Editing a nanobody against a Pseudomonas fimbrial assembly protein

The target is a fimbrial assembly protein from Pseudomonas: MIKHCAAVALTVMTVLTGSLTWAAREEHTFEVSVAIPTLAFYVIPAESDWIHRPQRLNWNLSNSTLSSVRKNFDVRHDTSAIEARLEAAPFLSNGTPGDDIALRVSFNGVELSPDIAPRQVLSAQDAAVGKRVMLQIEPVKPDGGYRPGDYSGNVLLLFSARAPGE

The starting nanobody, numbered sequentially along its chain: QVQLQESGGGLVQPGGSLRLSCAASGSTSSIDAMGWYRQVPGKERELVATIFGDIIAIFADSARGRFTISRGNAKNTVYLQMNNLKPEDTAVYYCWSLSLSRGFPQTWGQGTQVTVSS

Structure prediction before any mutation:
């Protein structure tokens, strides 16, 4: 893991071998620095501007379907596989209990549930390198189709590292 | 600039509960995540729990199932509810925040002591 920022100075060098010796151009010195957070475990959105706003699903009038939400995340853990579960069974409500729209939530292609036993979403090998993966939230069409109304709901994902040795 | 102020630490018996609070001030509109790390003397600071927006909560394995994390109504406050506390939870707990839009700068609080002992 990169823990430090470093200034790098580049010096003019002579590069050529063979028929002509030719130095690189005149010396250019520039400072390269970066501040990378030293985080042993993270799950962060690849684009951050959406995370503070309600996410909207689009109604497609031509085929009477409801779209899904897809968002990329950068995910890493220094040493362990990453697992996830849902805090609660996710759904959208319009205020009428029989009209609820269940949501299917997948992370890195793994469907999540509110079961207390979480599911592995990233192997230790992939987690150690870090990987960009997709969160997908999609509606489950109710029996009898969607009913009218203004729907809303919340989804909370809980991430943890897998206990070592197992 | 973001400043973080912790409160709610103290002495508690094993099996007890504590609720830590952290209030952010300053340039708080840029905060994407808040949370808690802890440090035992002689060891590195370690994750306890973090929350990004209202969608992603991350827990250390040692906190899973015992601790919950939430943000306050003003969104500049984060809470850690710690239940079923064990002597191993004794540490200084630091509030933490992150801004993704500013090249990932982290901000730390001054820490609050939690001691779990009989």
């Amino acid at each position: 893991m990169i823990k430090h920022c470093a200034a790098v100075a580049l010096t003019v060098m002579t590069v050529l071998t063979g028929s002509l010796t030719w130095a690189a151009r005149e010396e250019h010195t520039f400072e390269v620095s970066v501040a990378i957070p030293t985080l042993a475990f993270y799950v962060i959105p690849a684009e951050s501007d959406w995370i503070h706003r309600p996410q909207r699903l689009n109604w497609n009038l031509s085929n009477s379907t409801l779209s899904s939400v897809r968002k990329n995340f950068d995910v890493r853990h220094d040493t362990s596989a990453i697992e996830a579960r849902l805090e609660a069974a996710p759904f959208l409500s319009n205020g009428t209990p029989g009209d609820d729209i269940a949501l299917r939530v997948s992370f890195n292609g793994v469907e999540l549930s509110p079961d207390i036993a979480p599911r592995q979403v990233l192997s230790a090998q992939d987690a150690a390198v870090g990987k960009r993966v997709m969160l997908q939230i999609e509606p489950v069409k109710p029996d009898g189709g969607y009913r009218p109304g203004d729907y809303s709901g919340n989804v909370l994902l809980l991430f943890s590292a897998r206990a070592p040795g197992e | 600039q973001v400043q973080l102020q912790e409160s709610g630490g103290g002495l508690v018996q094993p099996g007890g509960s504590l609720r830590l609070s952290c209030a952010a001030s300053g340039s708080t509109s840029s905060i994407d995540a808040m949370g808690w790390y802890r440090q035992v003397p002689g060891k590195e600071r370690e994750l306890v729990a973090t929350i990004f927006g209202d969608i992603i909560a991350i827990f250390a394995d040692s906190a899973r199932g015992r601790f919950t994390i939430s943000r306050g109504n003003a969104k500049n406050t984060v809470y850690l509810q710690m239940n079923n506390l064990k002597p191993e939870d004794t540490a200084v707990y630091y509030c933490w925040s992150l801004s993704l839009s500013r090249g990932f700068p982290q901000t730390w609080g001054q820490g609050t002591q939690v001691t779990v002992s009989s």

Every structure and every effect on binding described here is a computer prediction rather than a measurement.

1. The first trial combines F52→Q and A57→M in the binder's CDR2. F52 rests against target I44 and P45, while A57 makes backbone hydrogen bonds with target L157 and F159. The variant is expected to be a much weaker binder than the parent sequence, and no reliable pose emerges. A polar amide may be a poor substitute for a ring on that hydrophobic surface, but the two edits cannot be separated.

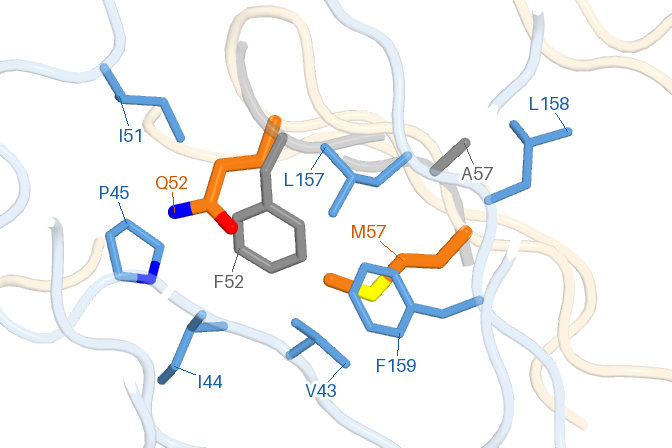
F52→Q and A57→M, laid onto the earlier pose near target I44, P45, L157 and F159, with old side chains gray, new ones orange and target residues blue. Throughout, dashed lines are the polar contacts of just the one model drawn; only those that persist from model to model count as bonds in the text.

2. A57→I, on its own, enlarges a residue that holds target L157 and F159 only through its backbone. The result is expected to be a weaker binder, so alanine stays. The isoleucine keeps the hydrogen bonds and adds packing against target L156 and L158, but the pose shifts. The new contacts do not explain the loss.

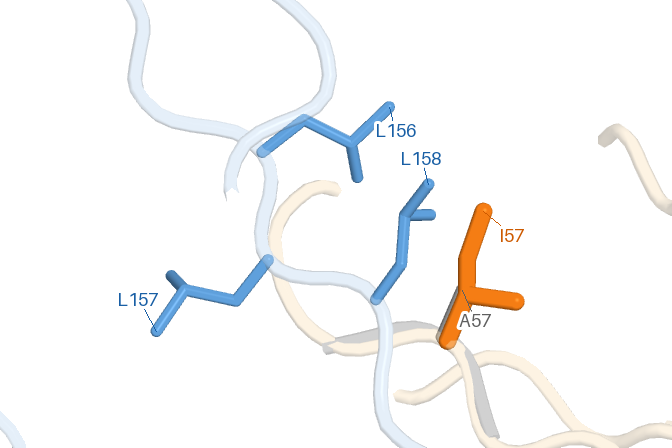
A57→I beside target L156, L157 and L158.

3. Next come I31→S in CDR1 and I58→V in CDR2. I31 only grazes target H52, whereas I58 lies against target F41, Y42 and V43. We expect a weaker binder and keep the parent sequence. S31 still just brushes H52, and V58 no longer reaches Y42. A valine may be too short for this patch, though the serine could also contribute.

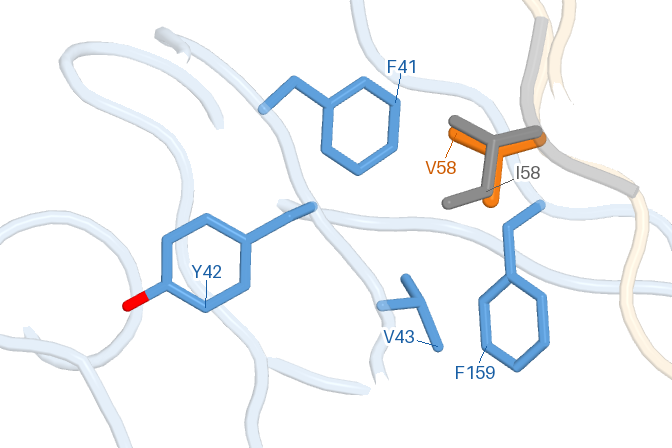
I58→V with target F41, Y42, V43 and F159.

4. In CDR3, G103→F is paired with F104→I. The glycine hardly meets target A35, and the phenylalanine sits on target P37. This pair is expected to make a weaker binder and is dropped. Neither new side chain finds a lasting contact, the pose moves, and binder L100 loses target I44. Replacing a flexible glycine beside a β-branched substitution may reshape the loop.

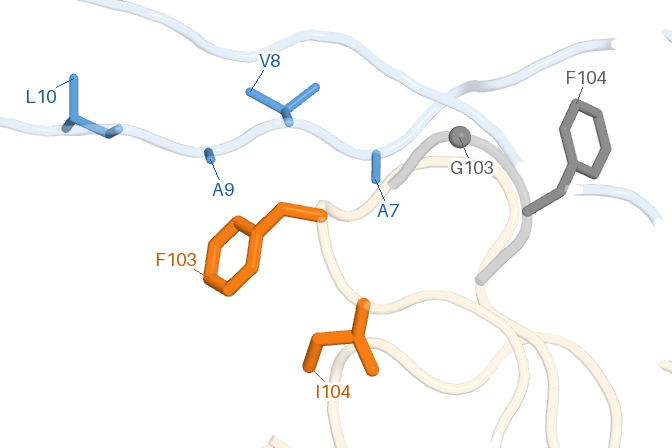
G103→F and F104→I, with the old binder laid onto the new pose, near target A7, V8, A9 and L10.

5. F52→E and F59→K put two charges into CDR2. F52 covers target I44 and P45; F59 leans on target L158 and hydrogen-bonds to the backbone of target F159. A much weaker binder is expected, with no dependable pose. Both edits bring a charge against nonpolar side chains, where shedding water is costly, so either could be responsible.

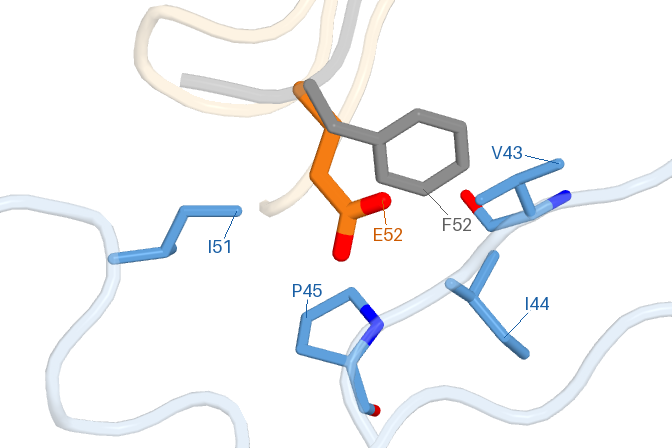
F52→E, laid onto the earlier pose, with target V43, I44, P45 and I51.

6. I31→G removes a side chain that skims target H52, and I58→Y changes the one against target F41, Y42 and V43. The variant is expected to be a much weaker binder, and it cannot be placed with confidence. Tyrosine may be too bulky for that site, or glycine may loosen CDR1. The starting design remains the parent sequence.

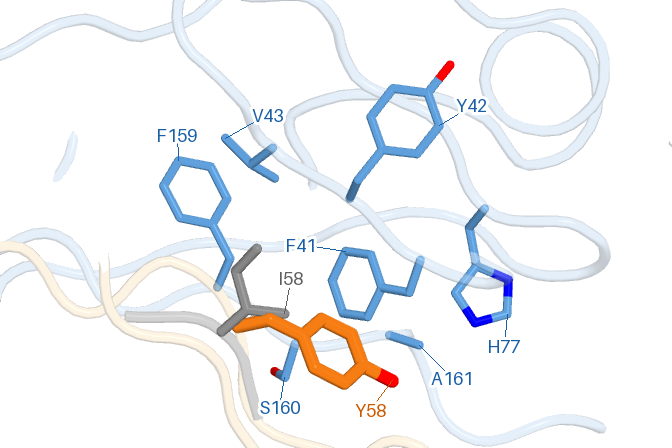
I58→Y, laid onto the earlier pose, among target F41, Y42, V43, H77 and F159.

7. I55→L alters a CDR2 residue that touches target W50 and I51 and makes a backbone hydrogen bond with target L157. It is expected to give a stronger binder, and this becomes the parent sequence. The leucine keeps W50 and the hydrogen bond, and trades I51 for packing on target V155 and L157, although binder L100 lets go of target I44. Moving the branch one carbon outward probably fits this hydrophobic surface better.

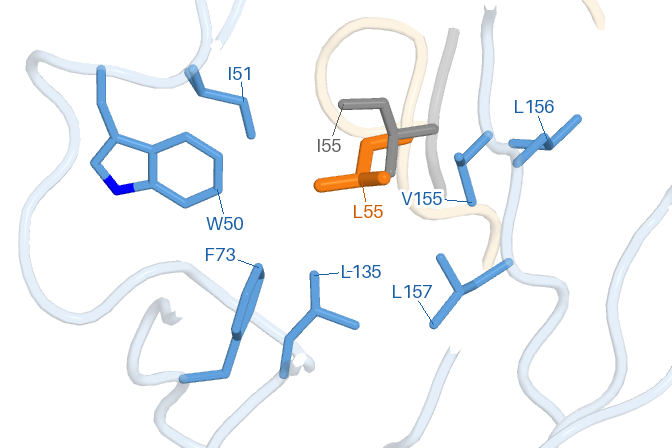
I55→L among target W50, I51, V155 and L157.

8. F52→S is tried with I58→M. In the current parent sequence F52 contacts target I44, P45 and I51, and I58 still meets target F41, Y42 and V43. We expect a much weaker binder, for which no convincing pose appears. Methionine preserves hydrophobic character while serine gives up the whole ring, making position 52 the likelier cause.

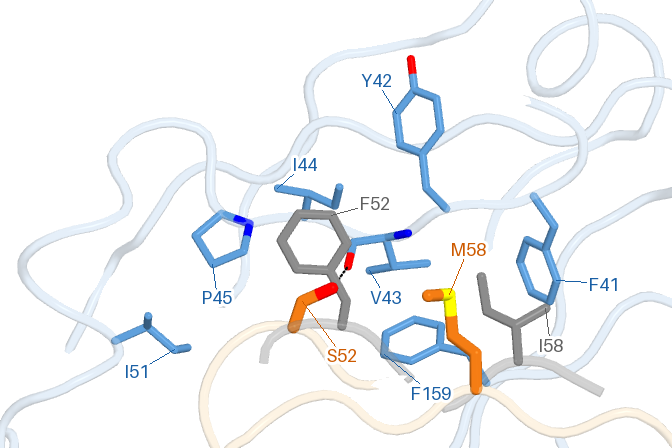
F52→S and I58→M with target F41, Y42, V43, I44, P45 and I51.

9. Three edits arrive together: A57→I, I58→L and, in CDR3, P105→R. A57 bonds to the backbone of target L157 and F159, I58 rests on target F41, Y42 and V43, and P105 has no persistent partner. The combination is expected to be a stronger binder, and all three edits are carried forward. I57 adds target L156 and L158, L58 adds target F159 to the existing contacts, and R105 stays clear of the target. Fuller packing along the paired strands is plausible, but an indirect effect of R105 on its loop is also possible.

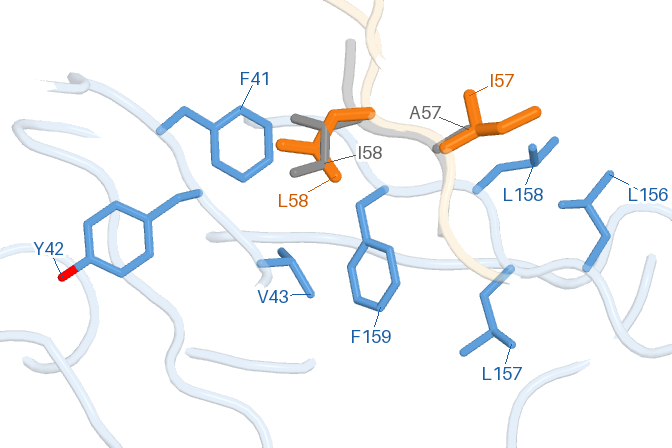
A57→I and I58→L with target F41, Y42, V43 and L156 through F159.

10. I57→A reverses one of those edits, removing the side chain that lies over target L156 and L158. The variant is expected to be an equally good binder, or nearly so, and the parent sequence keeps I57. The backbone bonds to target L157 and F159 survive, and binder L100 regains target I44. Together with trial 2, this suggests that position 57 contributes mainly through its backbone, and that the previous gain comes from I58→L, P105→R or both.

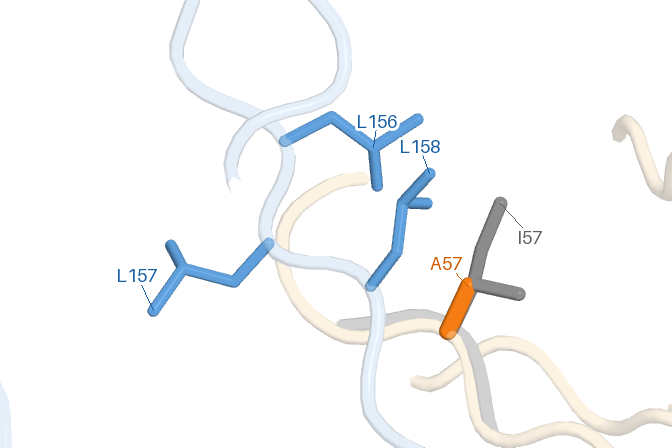
I57→A beside target L156, L157 and L158.

11. I56→M in CDR2 accompanies W96→L at the base of CDR3. I56 nestles against target V43, F73 and F159, while W96 makes only a glancing contact with target L39. The expectation is a much weaker binder, and neither edit is kept. Yet M56 adds target L157, L96 settles against L39, and binder D32, L55 and F59 gain contacts, though L55 loses target V155. These contacts do not account for the drop. Perhaps the rigid isoleucine steadies the strand, or the tryptophan supports CDR3.

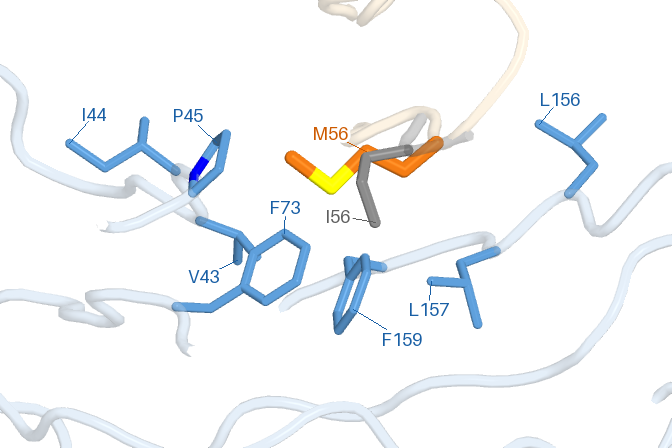
I56→M with target V43, F73, L157 and F159.

12. F52→S is now made alone, at the ring covering target I44, P45 and I51. This single edit is expected to yield a much weaker binder, without a trustworthy pose. Serine probably leaves that hydrophobic patch uncovered. Position 52 could therefore be enough to explain trial 8, and the result fits the trials carrying glutamine or glutamate there.

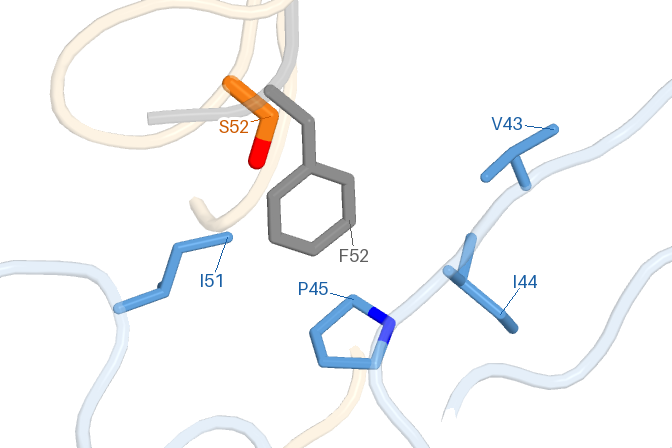
F52→S, laid onto the earlier pose, with target V43, I44, P45 and I51.

13. F104→L changes a CDR3 ring that now spans target P37, L39 and I44. We expect a binder of about the same strength, and F104 stays. The leucine reaches only P37, but binder L100 picks up I44, which may compensate. A ring does not appear essential here.

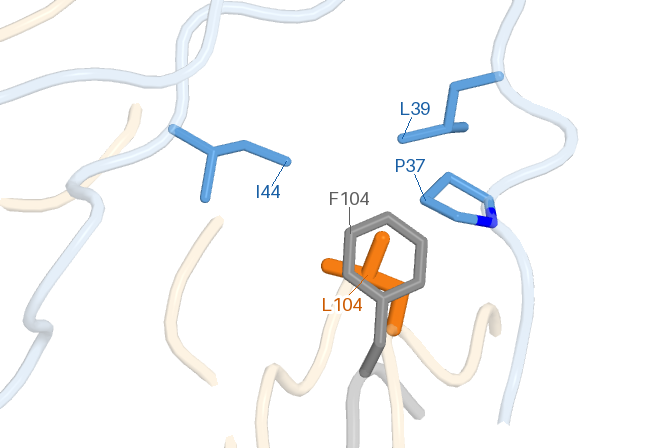
F104→L with target P37, L39 and I44.

14. F52→L is combined with F104→W. The first phenylalanine touches target I44, P45 and I51, the second target P37, L39 and I44. The variant is expected to be a stronger binder and becomes the parent sequence. L52 holds P45 and I51 but releases I44, which binder L100 now contacts. W104 keeps all of its predecessor's partners and extends to target Y42. The broader indole may cover more nonpolar surface while leucine keeps position 52 hydrophobic, though neither edit is tested alone.

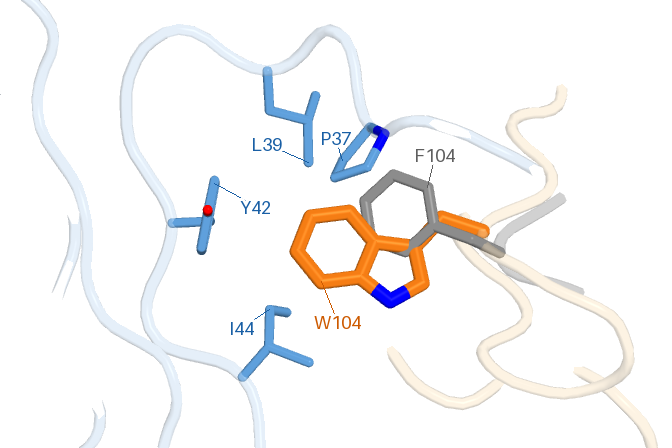
F104→W with target P37, L39, Y42 and I44.

15. L58→M replaces the side chain lying among target F41, Y42, V43 and F159. A comparable binder is expected, so the parent sequence retains leucine. Methionine keeps the first three contacts and loses F159. The site seems to accept either medium-sized hydrophobic residue, and the F159 contact alone is unlikely to explain the gain in trial 9.

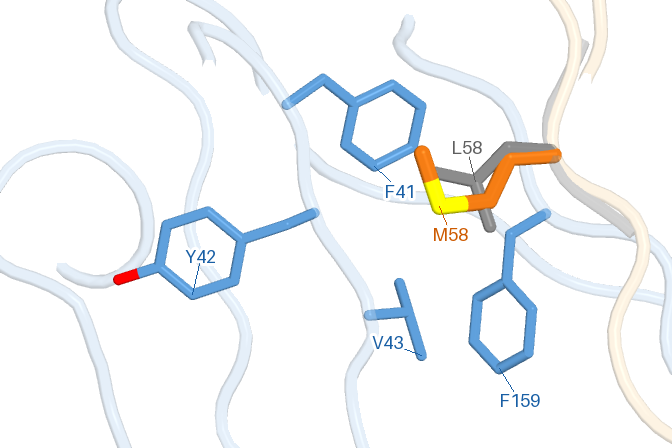
L58→M with target F41, Y42, V43 and F159.

16. L52→S and L58→R change the leucine on target P45 and I51 and the one on target F41, Y42, V43 and F159. The variant is expected to be a much weaker binder, has no credible pose, and is set aside. Arginine would bring a charge into a largely aromatic patch, but serine at 52 is already sufficient for such a loss in trial 12, so the arginine's share is unknown.

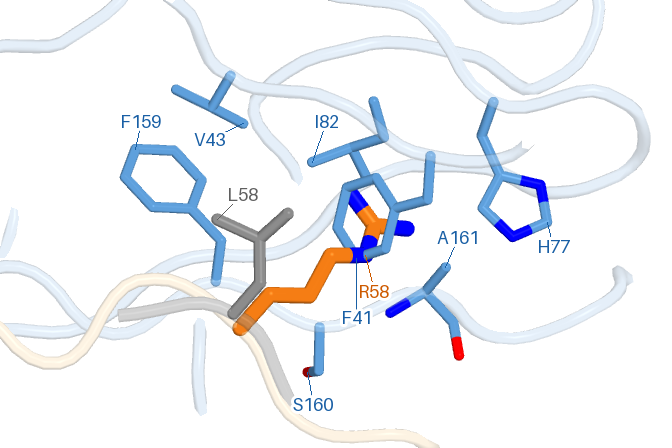
L58→R, laid onto the earlier pose, near target F41, V43, H77 and F159.

The best design is the one from trial 14, carrying F52→L, I55→L, A57→I, I58→L, F104→W and P105→R. It is expected to be a much stronger binder than the starting nanobody, and its interface is modelled with confidence.

Final sequence: QVQLQESGGGLVQPGGSLRLSCAASGSTSSIDAMGWYRQVPGKERELVATILGDLIILFADSARGRFTISRGNAKNTVYLQMNNLKPEDTAVYYCWSLSLSRGWRQTWGQGTQVTVSS

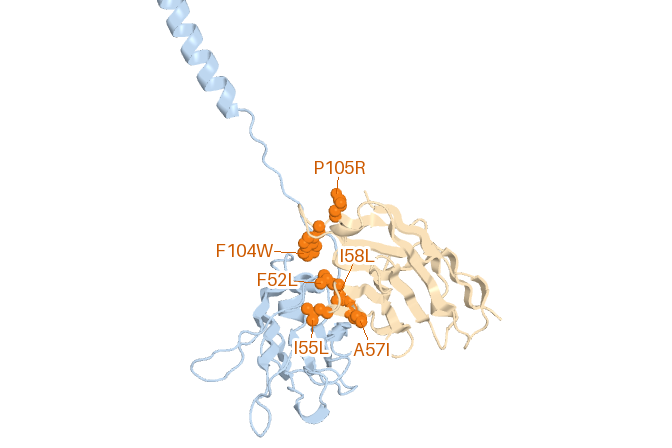
The whole final complex, with the target pale blue, the binder pale orange and the side chains that differ from the start as orange spheres.

The predictions favor a CDR2 that pairs its backbone with the target's L157–F159 strand, through binder positions 55, 57 and 59, and surrounds that pairing with hydrophobic side chains. They favor leucine or phenylalanine at 52 over target P45 and I51, leucine at 55 against target W50, V155 and L157, and leucine or methionine at 58 against target F41, Y42 and V43. Isoleucine is the safer choice at 56, facing target V43, F73 and F159, while a side chain larger than alanine at 57 brings no predicted benefit.

In CDR3, the best model has L100 on target I44, P45 and S48, and tryptophan at 104 across target P37, L39, Y42 and I44, although leucine does about as well as phenylalanine there. Binder D32 hydrogen-bonds to target H52 and binder R64 forms a salt bridge with target E83, but neither is tested by an edit.

Above all, the predictions argue against a small polar residue at 52. On the less direct evidence of paired edits, they also disfavor glutamine or glutamate at 52, valine or tyrosine at 58, charges at 58 or 59, and the combinations I56→M with W96→L and G103→F with F104→I.